# Mutations at the interface of a nanobody designed against CobN

The starting design was a 120-residue nanobody modelled against a sequence from the bacterial cobaltochelatase CobN. All structures and binding effects described here were computed rather than measured.

Target sequence: MLKIVAIVWQSYYNMLLKASKDIKDFSVKVYSVRALENERQKLEDALKELDDADIVFFYRSNESVWEEIERKVKEGGIKGKIVCLGHDPSYWTLSNWSRTLGSL

Starting nanobody: DVQLVESGGGLVQAGGSLGLSCAASGTSFSFIVMGWYRQAPGKQREMVATSISDGITYYADSAKGRFTISRDNAKNTVYLQMNSLKPEDTAVYYCNYLLLTPNPQFEQYWGQGTQVTVSS

This is the structural model for those sequences.
């Protein structure tokens, strides 16, 4: 079963969590970055989940915890495709799938 | 609106080959996942083959070595080449696409299915 792990800006958490429950053929785990900022164990669990995810999705925001998430990505060892969005285009460079938004 | 249309199904004798295709229309975004599922009468739908973006592929054990998935991102089209077909491959075959939108959303789409029948 394909595995999707999403870490997103709080404003999109509930919408994406609700949408993920309708996807039955994939394993989807959605984390709020606010929750990860506030709960160290939850952050560690989410970072561990990235290691074997087939698709990693970020909607990056300004919280300092994003620096730790980005360090995890830059260490390597994440096998999956990484899509990183956010309101600031400079966030998008964390992606390793260059065709996500530009392949029209 | 996104629409998926399968084609290529039909009747084939055991040991034969068949190629399926599925084309998506109605969006300018790229699909991150394109895949094939099947459902035989009285059975649950099962994954057959899945393609992720730049050539990562997964096959069900029953398909390995006999089936080949490929995709054409420019046409939003996925293919399934099926060789060495067996009567147990008889099923309705469905394409399944996953879109990740910038808004953001995960959106899953299904085709209506194409019948594959393998006679003994």

Numbering runs sequentially along each chain, not by an antibody scheme. The nanobody's CDR3 laid Leu98, Leu100, Pro104 and Phe106 across a largely hydrophobic target surface that included Phe26 and Phe57. CDR2 covered the target's Leu2, Asp54 and Lys81, while CDR3 Gln108 and several framework residues met target Asp25. Each mutant was built on, and compared with, the best design so far, termed the template.

## Ser28Ile + Val33Ile + Leu100Trp

In CDR1, Ser28 had no steady contact and Val33 rested on target Phe26, while CDR3 Leu100 lay against target Phe57 and Val83. With these mutations, the binder was expected to bind much less tightly. It could not be placed reliably. Tryptophan may have crowded the surface, but its effect was not isolated.

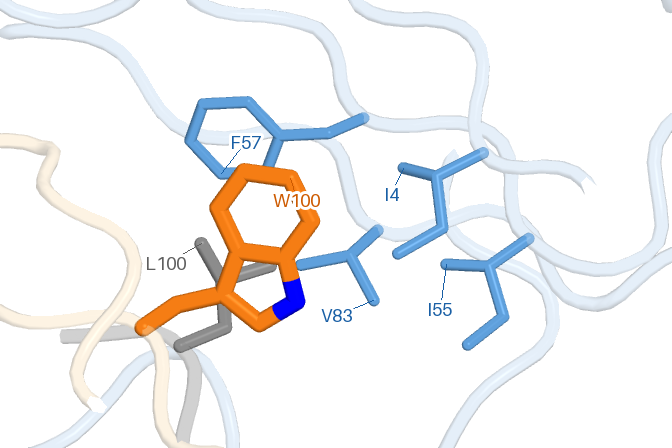
Leu100Trp beside target Ile55, Phe57 and Val83, with the old side chain gray, the new one orange and target residues blue. The close-ups each come from a single predicted structure, whose polar contacts are dashed; the text follows the consensus of the predictions, so the two can differ.

## Val33Arg

Here the valine on target Phe26 alone was replaced. The variant showed greatly reduced predicted binding and no dependable binding mode. A long, charged side chain probably suited this nonpolar spot poorly.

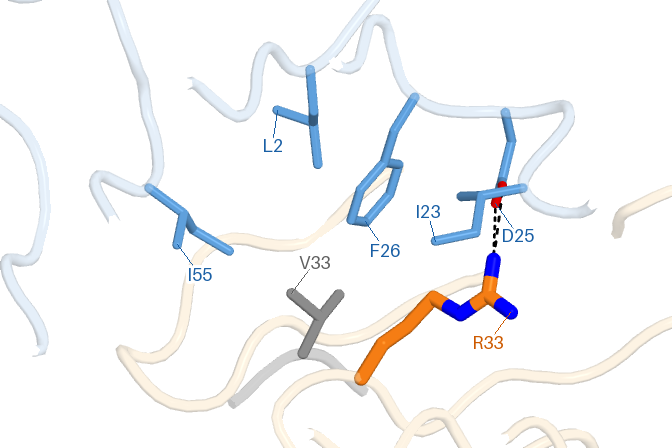
Val33Arg with target Leu2, Asp25, Phe26 and Ile55.

## Phe31Ile + Tyr58Gly + Gln105Phe

CDR1 Phe31 grazed target Trp97, and CDR3 Gln105 skimmed the target helix around Met15. CDR2 Tyr58 contacted target Leu2 and hydrogen-bonded to Asp54. On computed evidence, the combination seemed to hurt binding, and its placement was uncertain. Removal of the tyrosine's ring and hydroxyl was one plausible cause.

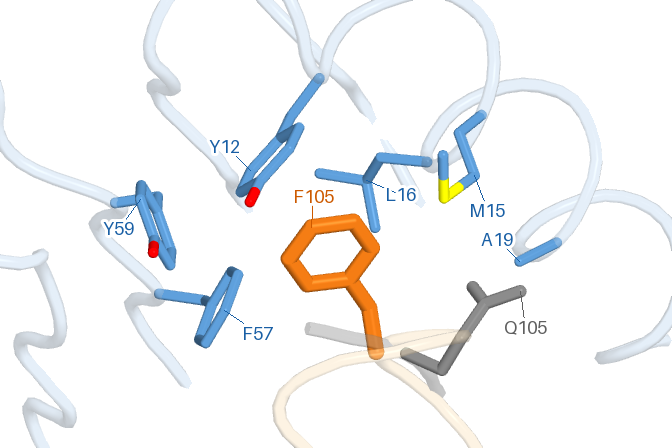
Gln105Phe near target Met15, Leu16 and Ala19.

## Leu100Ile + Pro104Arg + Phe106Glu

All three original CDR3 residues touched target Phe57. Pro104 also met the target's Tyr12 and Tyr59, and Phe106 its Ile4, Leu16, Ile23 and Val28. The mutant was expected to bind far less tightly. No reliable complex emerged, perhaps because two charges had entered a hydrophobic patch.

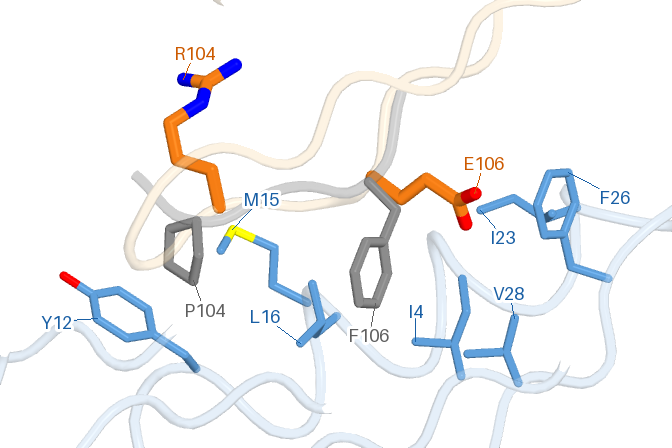
Phe106Glu and Pro104Arg, overlaid on the template's pose, with target Ile4, Tyr12, Leu16 and Val28.

## Phe31Leu + Thr101Ile

Binder Phe31 and Thr101 made only glancing contact with target Trp97 and Leu85, respectively. The variant showed sharply reduced predicted binding. Its position was unresolved, and such slight original contacts did not explain the loss.

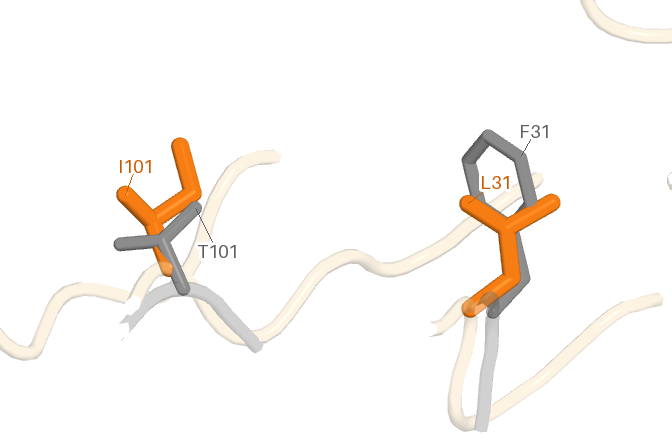
Phe31Leu and Thr101Ile, with no target residue close enough to be drawn.

## Pro104Tyr

Binder Pro104 nestled among target Tyr12, Phe57 and Tyr59. In the model, tyrosine seemed to hurt binding severely, leaving no credible arrangement. Proline probably offered both a compact fit against these rings and a backbone constraint that shaped CDR3.

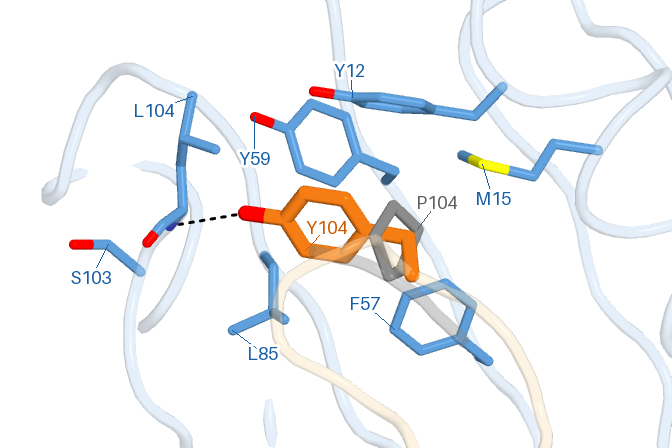
Pro104Tyr among target Tyr12, Phe57 and Tyr59.

## Leu100Met

Binder Leu100 bridged target Phe57 and Val83. With methionine, the binder was expected to bind about as tightly, and the template was retained. Met100 kept Phe57 and traded Val83 for Ile55, while binder Ser30, Val33 and Pro104 gained contacts. A flexible hydrophobic chain of similar size apparently served as well as leucine.

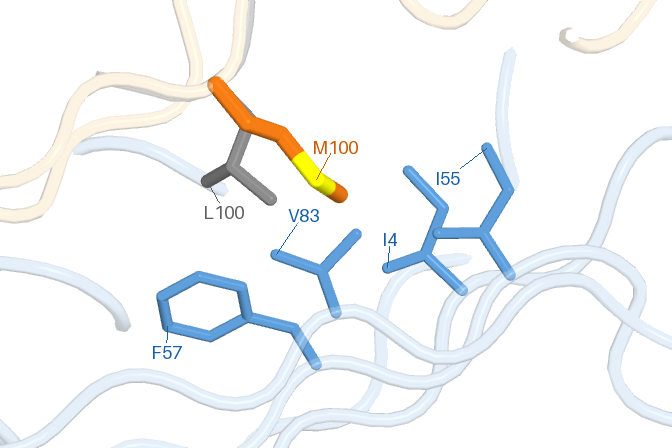
Leu100Met with target Ile55, Phe57 and Val83.

## Leu98Ile

CDR3 Leu98 leaned on target Phe26. The isoleucine variant showed greatly reduced predicted binding and could not be positioned with confidence. As the two residues are isomers, shape probably mattered more than hydrophobicity.

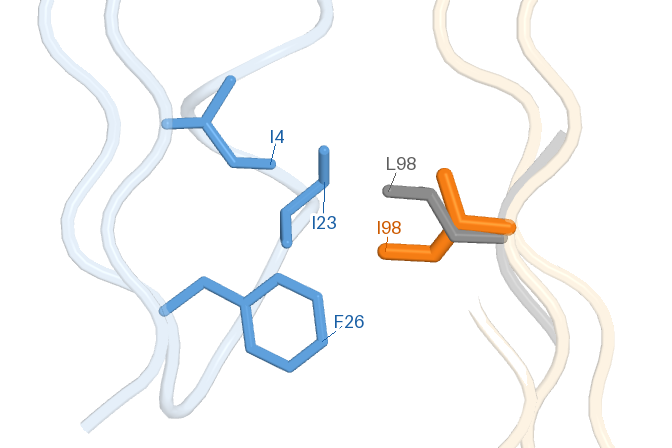
Leu98Ile beside target Ile4, Ile23 and Phe26.

## Leu98Phe + Pro104Ser

These mutations replaced the leucine on target Phe26 and the proline among the target's aromatic rings. Together they seemed to hurt computed binding badly, and no trustworthy complex resulted. Added bulk at 98 or lost rigidity at 104 could have been responsible.

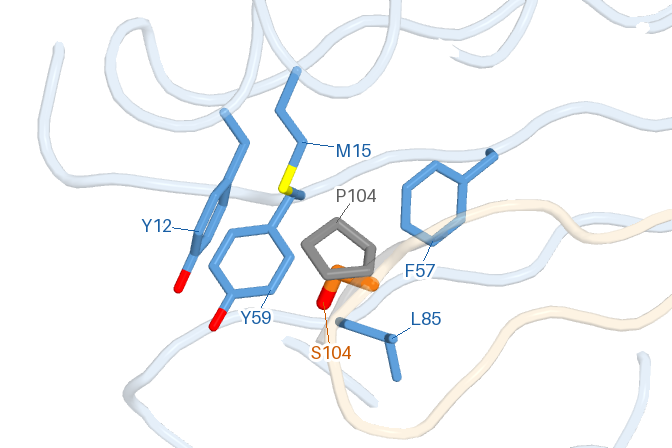
Pro104Ser, overlaid on the template's pose, with target Tyr12, Phe57 and Tyr59.

## Phe31Tyr + Leu98Val + Asn103Ile

Besides Leu98 on target Phe26, this set altered Phe31, near target Trp97, and CDR3 Asn103, which brushed target Tyr12 and Met15. The binder was expected to bind much less tightly, and its orientation remained undetermined. Valine branches next to the backbone like isoleucine and may have fitted position 98 poorly, although the other mutations could have contributed.

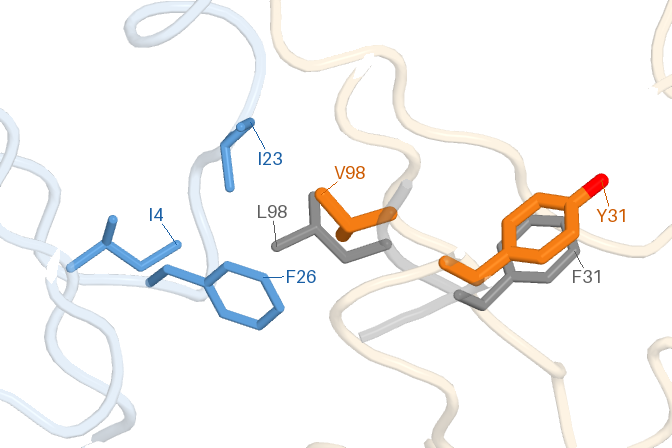
Leu98Val and Phe31Tyr, with target Ile4, Ile23 and Phe26.

## Thr50Ile

CDR2 Thr50 sat against target Leu2. The isoleucine variant showed reduced predicted binding. Ile50 kept that contact, but binder Val33 shifted from Phe26 to Leu2, and Tyr58 lost Leu2. The larger side chain appeared to disturb its neighbours' packing.

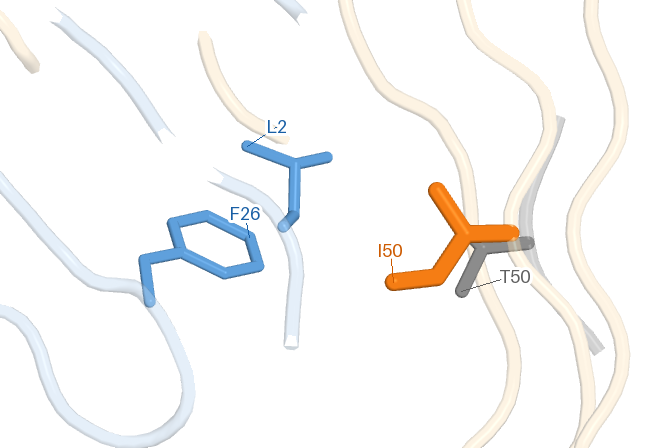
Thr50Ile with target Leu2 and Phe26.

## Leu100Ser + Pro102Glu + Pro104His

In CDR3, Leu100 and Pro104 flanked target Phe57, while Pro102 lightly touched target Tyr59, Leu85 and Leu101. By prediction, the combination seemed to hurt binding greatly. No convincing placement was found, possibly because the loop had lost both hydrophobic surface and proline constraints.

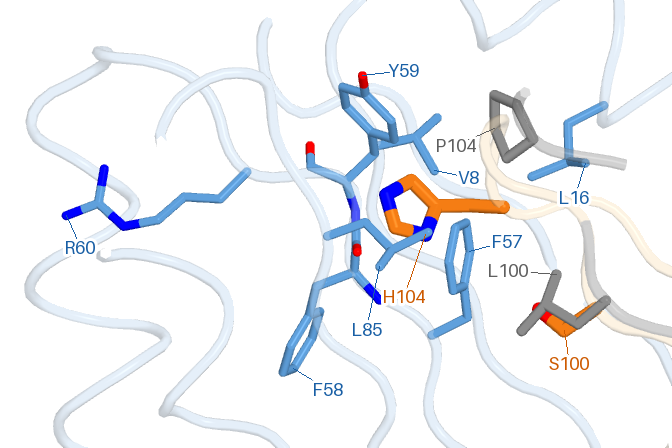
Pro104His and Leu100Ser, overlaid on the template's pose, with target Phe57, Tyr59 and Leu85.

## Asn103Pro + Gln108Arg

Binder Asn103 skirted target Tyr12 and Met15, and Gln108 hydrogen-bonded to target Asp25. With both mutations, the binder was expected to bind much more tightly, and it became the template.

Pro103 settled against Tyr12, and Arg108 formed a salt bridge with Asp25. Framework Tyr37 gained a hydrogen bond to the same aspartate, and binder Ile52 and Leu100 reached target Trp97, although Val33 and Trp110 lost contacts. Charge pairing and a stiffer CDR3 were both plausible causes, but could not be separated.

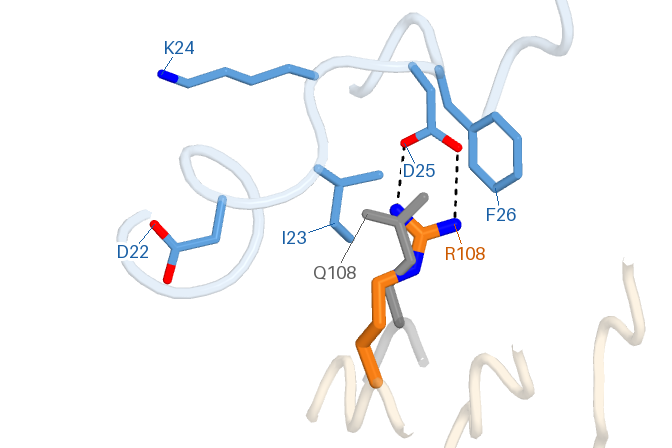
Gln108Arg beside target Asp22, Lys24 and Asp25.

## Ser28Ile

In the new template, binder Ser28 just reached target Ser103. The isoleucine variant showed improved predicted binding and became the next template.

Ile28 itself only grazed target Leu104, but binder Phe29 now lay against that residue, and Phe31 met target Ile55 and Lys81. The two new Trp97 contacts were lost. The benefit may have come indirectly, through repositioning of CDR1. This mutation had appeared in the first mutant, where its partners or the different template may have masked it.

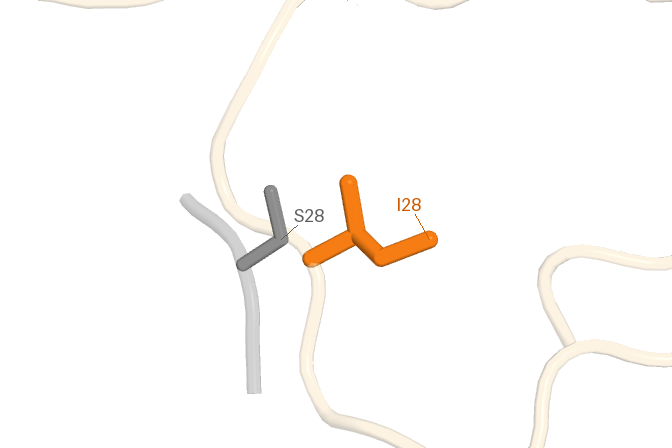
Ser28Ile, with no target residue near enough to be drawn.

## Ile56Asn + Pro102Glu + Gln105Asn

CDR2 Ile56 rested on target Lys81, Pro102 lay on target Leu85, and Gln105 skimmed the helix around target Met15. The three mutations seemed to help computed binding and were carried forward.

Glu102 kept Leu85 and added a salt bridge to target Arg99. Asn105 pressed against Met15, whereas Asn56 scarcely reached Lys81. CDR1 exchanged its newly gained contacts for backbone hydrogen bonds, from Ile28 to target Gly102 and from Ser30 to target Thr100, with Phe29 on target Leu101. No mutation could be credited alone, but glutamate at 102 was evidently acceptable with Leu100 and Pro104 intact.

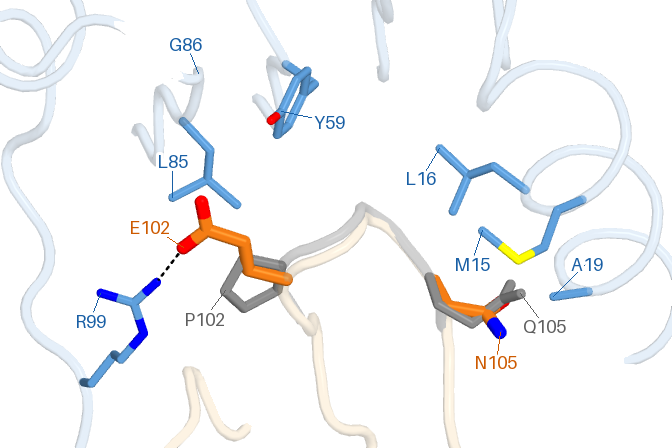
Gln105Asn and Pro102Glu with target Met15, Leu85 and Arg99.

## Val33Met + Glu102Trp + Pro104Met

Binder Val33 touched target Phe26, Glu102 paired with target Arg99, and Pro104 contacted target Val8 and the aromatic cluster. The mutant was expected to bind far less tightly and had no well-defined binding mode. Added bulk, loss of the charge pair or removal of the proline might each have contributed.

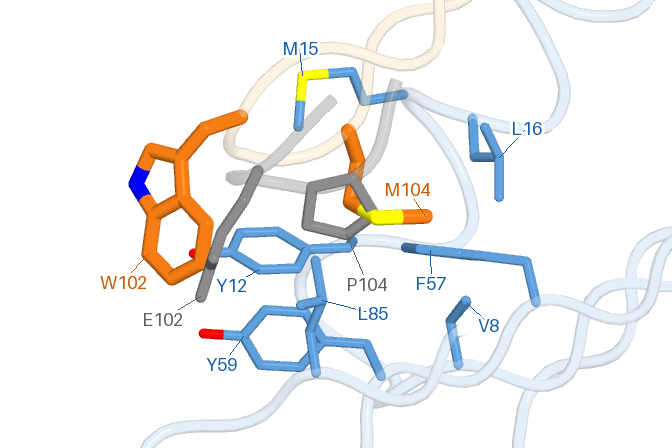
Pro104Met and Glu102Trp with target Tyr12, Phe57, Tyr59 and Leu85.

## Ile28Val

Binder Ile28 hydrogen-bonded to target Gly102 through the two backbones. The valine variant showed essentially unchanged predicted binding, so the template stood. Val28 preserved the bond, and binder Val33 gained contact with target Trp97. Isoleucine's extra carbon appeared dispensable.

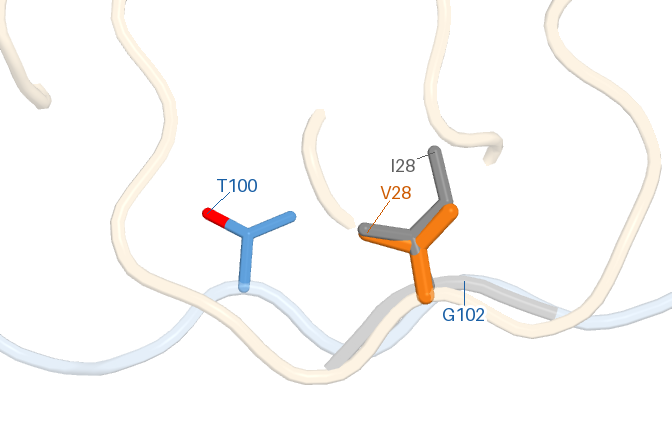
Ile28Val with target Thr100 and Gly102.

## The design and its target

The best design carried Ser28Ile + Ile56Asn + Pro102Glu + Asn103Pro + Gln105Asn + Gln108Arg. It was predicted to bind far better than the starting nanobody, with a confidently modelled interface.

Final nanobody: DVQLVESGGGLVQAGGSLGLSCAASGTIFSFIVMGWYRQAPGKQREMVATSISDGNTYYADSAKGRFTISRDNAKNTVYLQMNSLKPEDTAVYYCNYLLLTEPPNFERYWGQGTQVTVSS

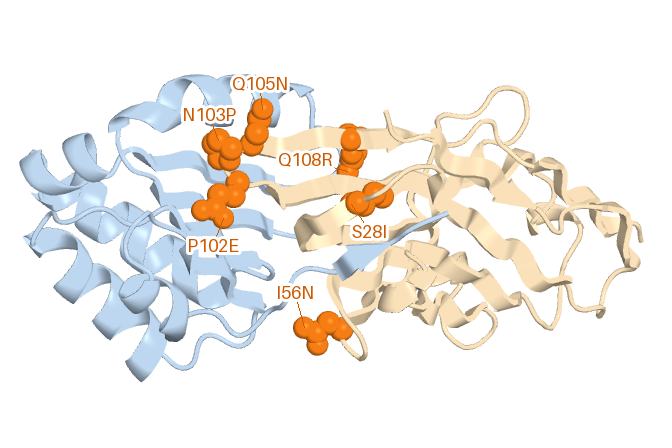
The whole final complex, with the target pale blue, the binder pale orange and side chains differing from the start as orange spheres.

The predictions favored a closely fitted hydrophobic core in the binder: leucine at 98 against target Ile23 and Phe26, leucine or methionine at 100 on Phe57, and proline at 104 among Tyr12, Phe57 and Tyr59. Phe106 filled the neighbouring hydrophobic patch, although it was never mutated alone. Compact Val33 and Thr50 suited target Phe26 and Leu2, with Tyr58 bonding to Asp54.

At the margins, the favored designs placed Arg108 opposite target Asp25, Glu102 opposite Arg99, and Pro103 on Tyr12. Isoleucine or valine served at 28, where the CDR1 backbone paired with the target's C-terminal segment. The predictions argued against charge or added bulk in the core, enlarging position 50, and any of the tested replacements for Leu98 or Pro104.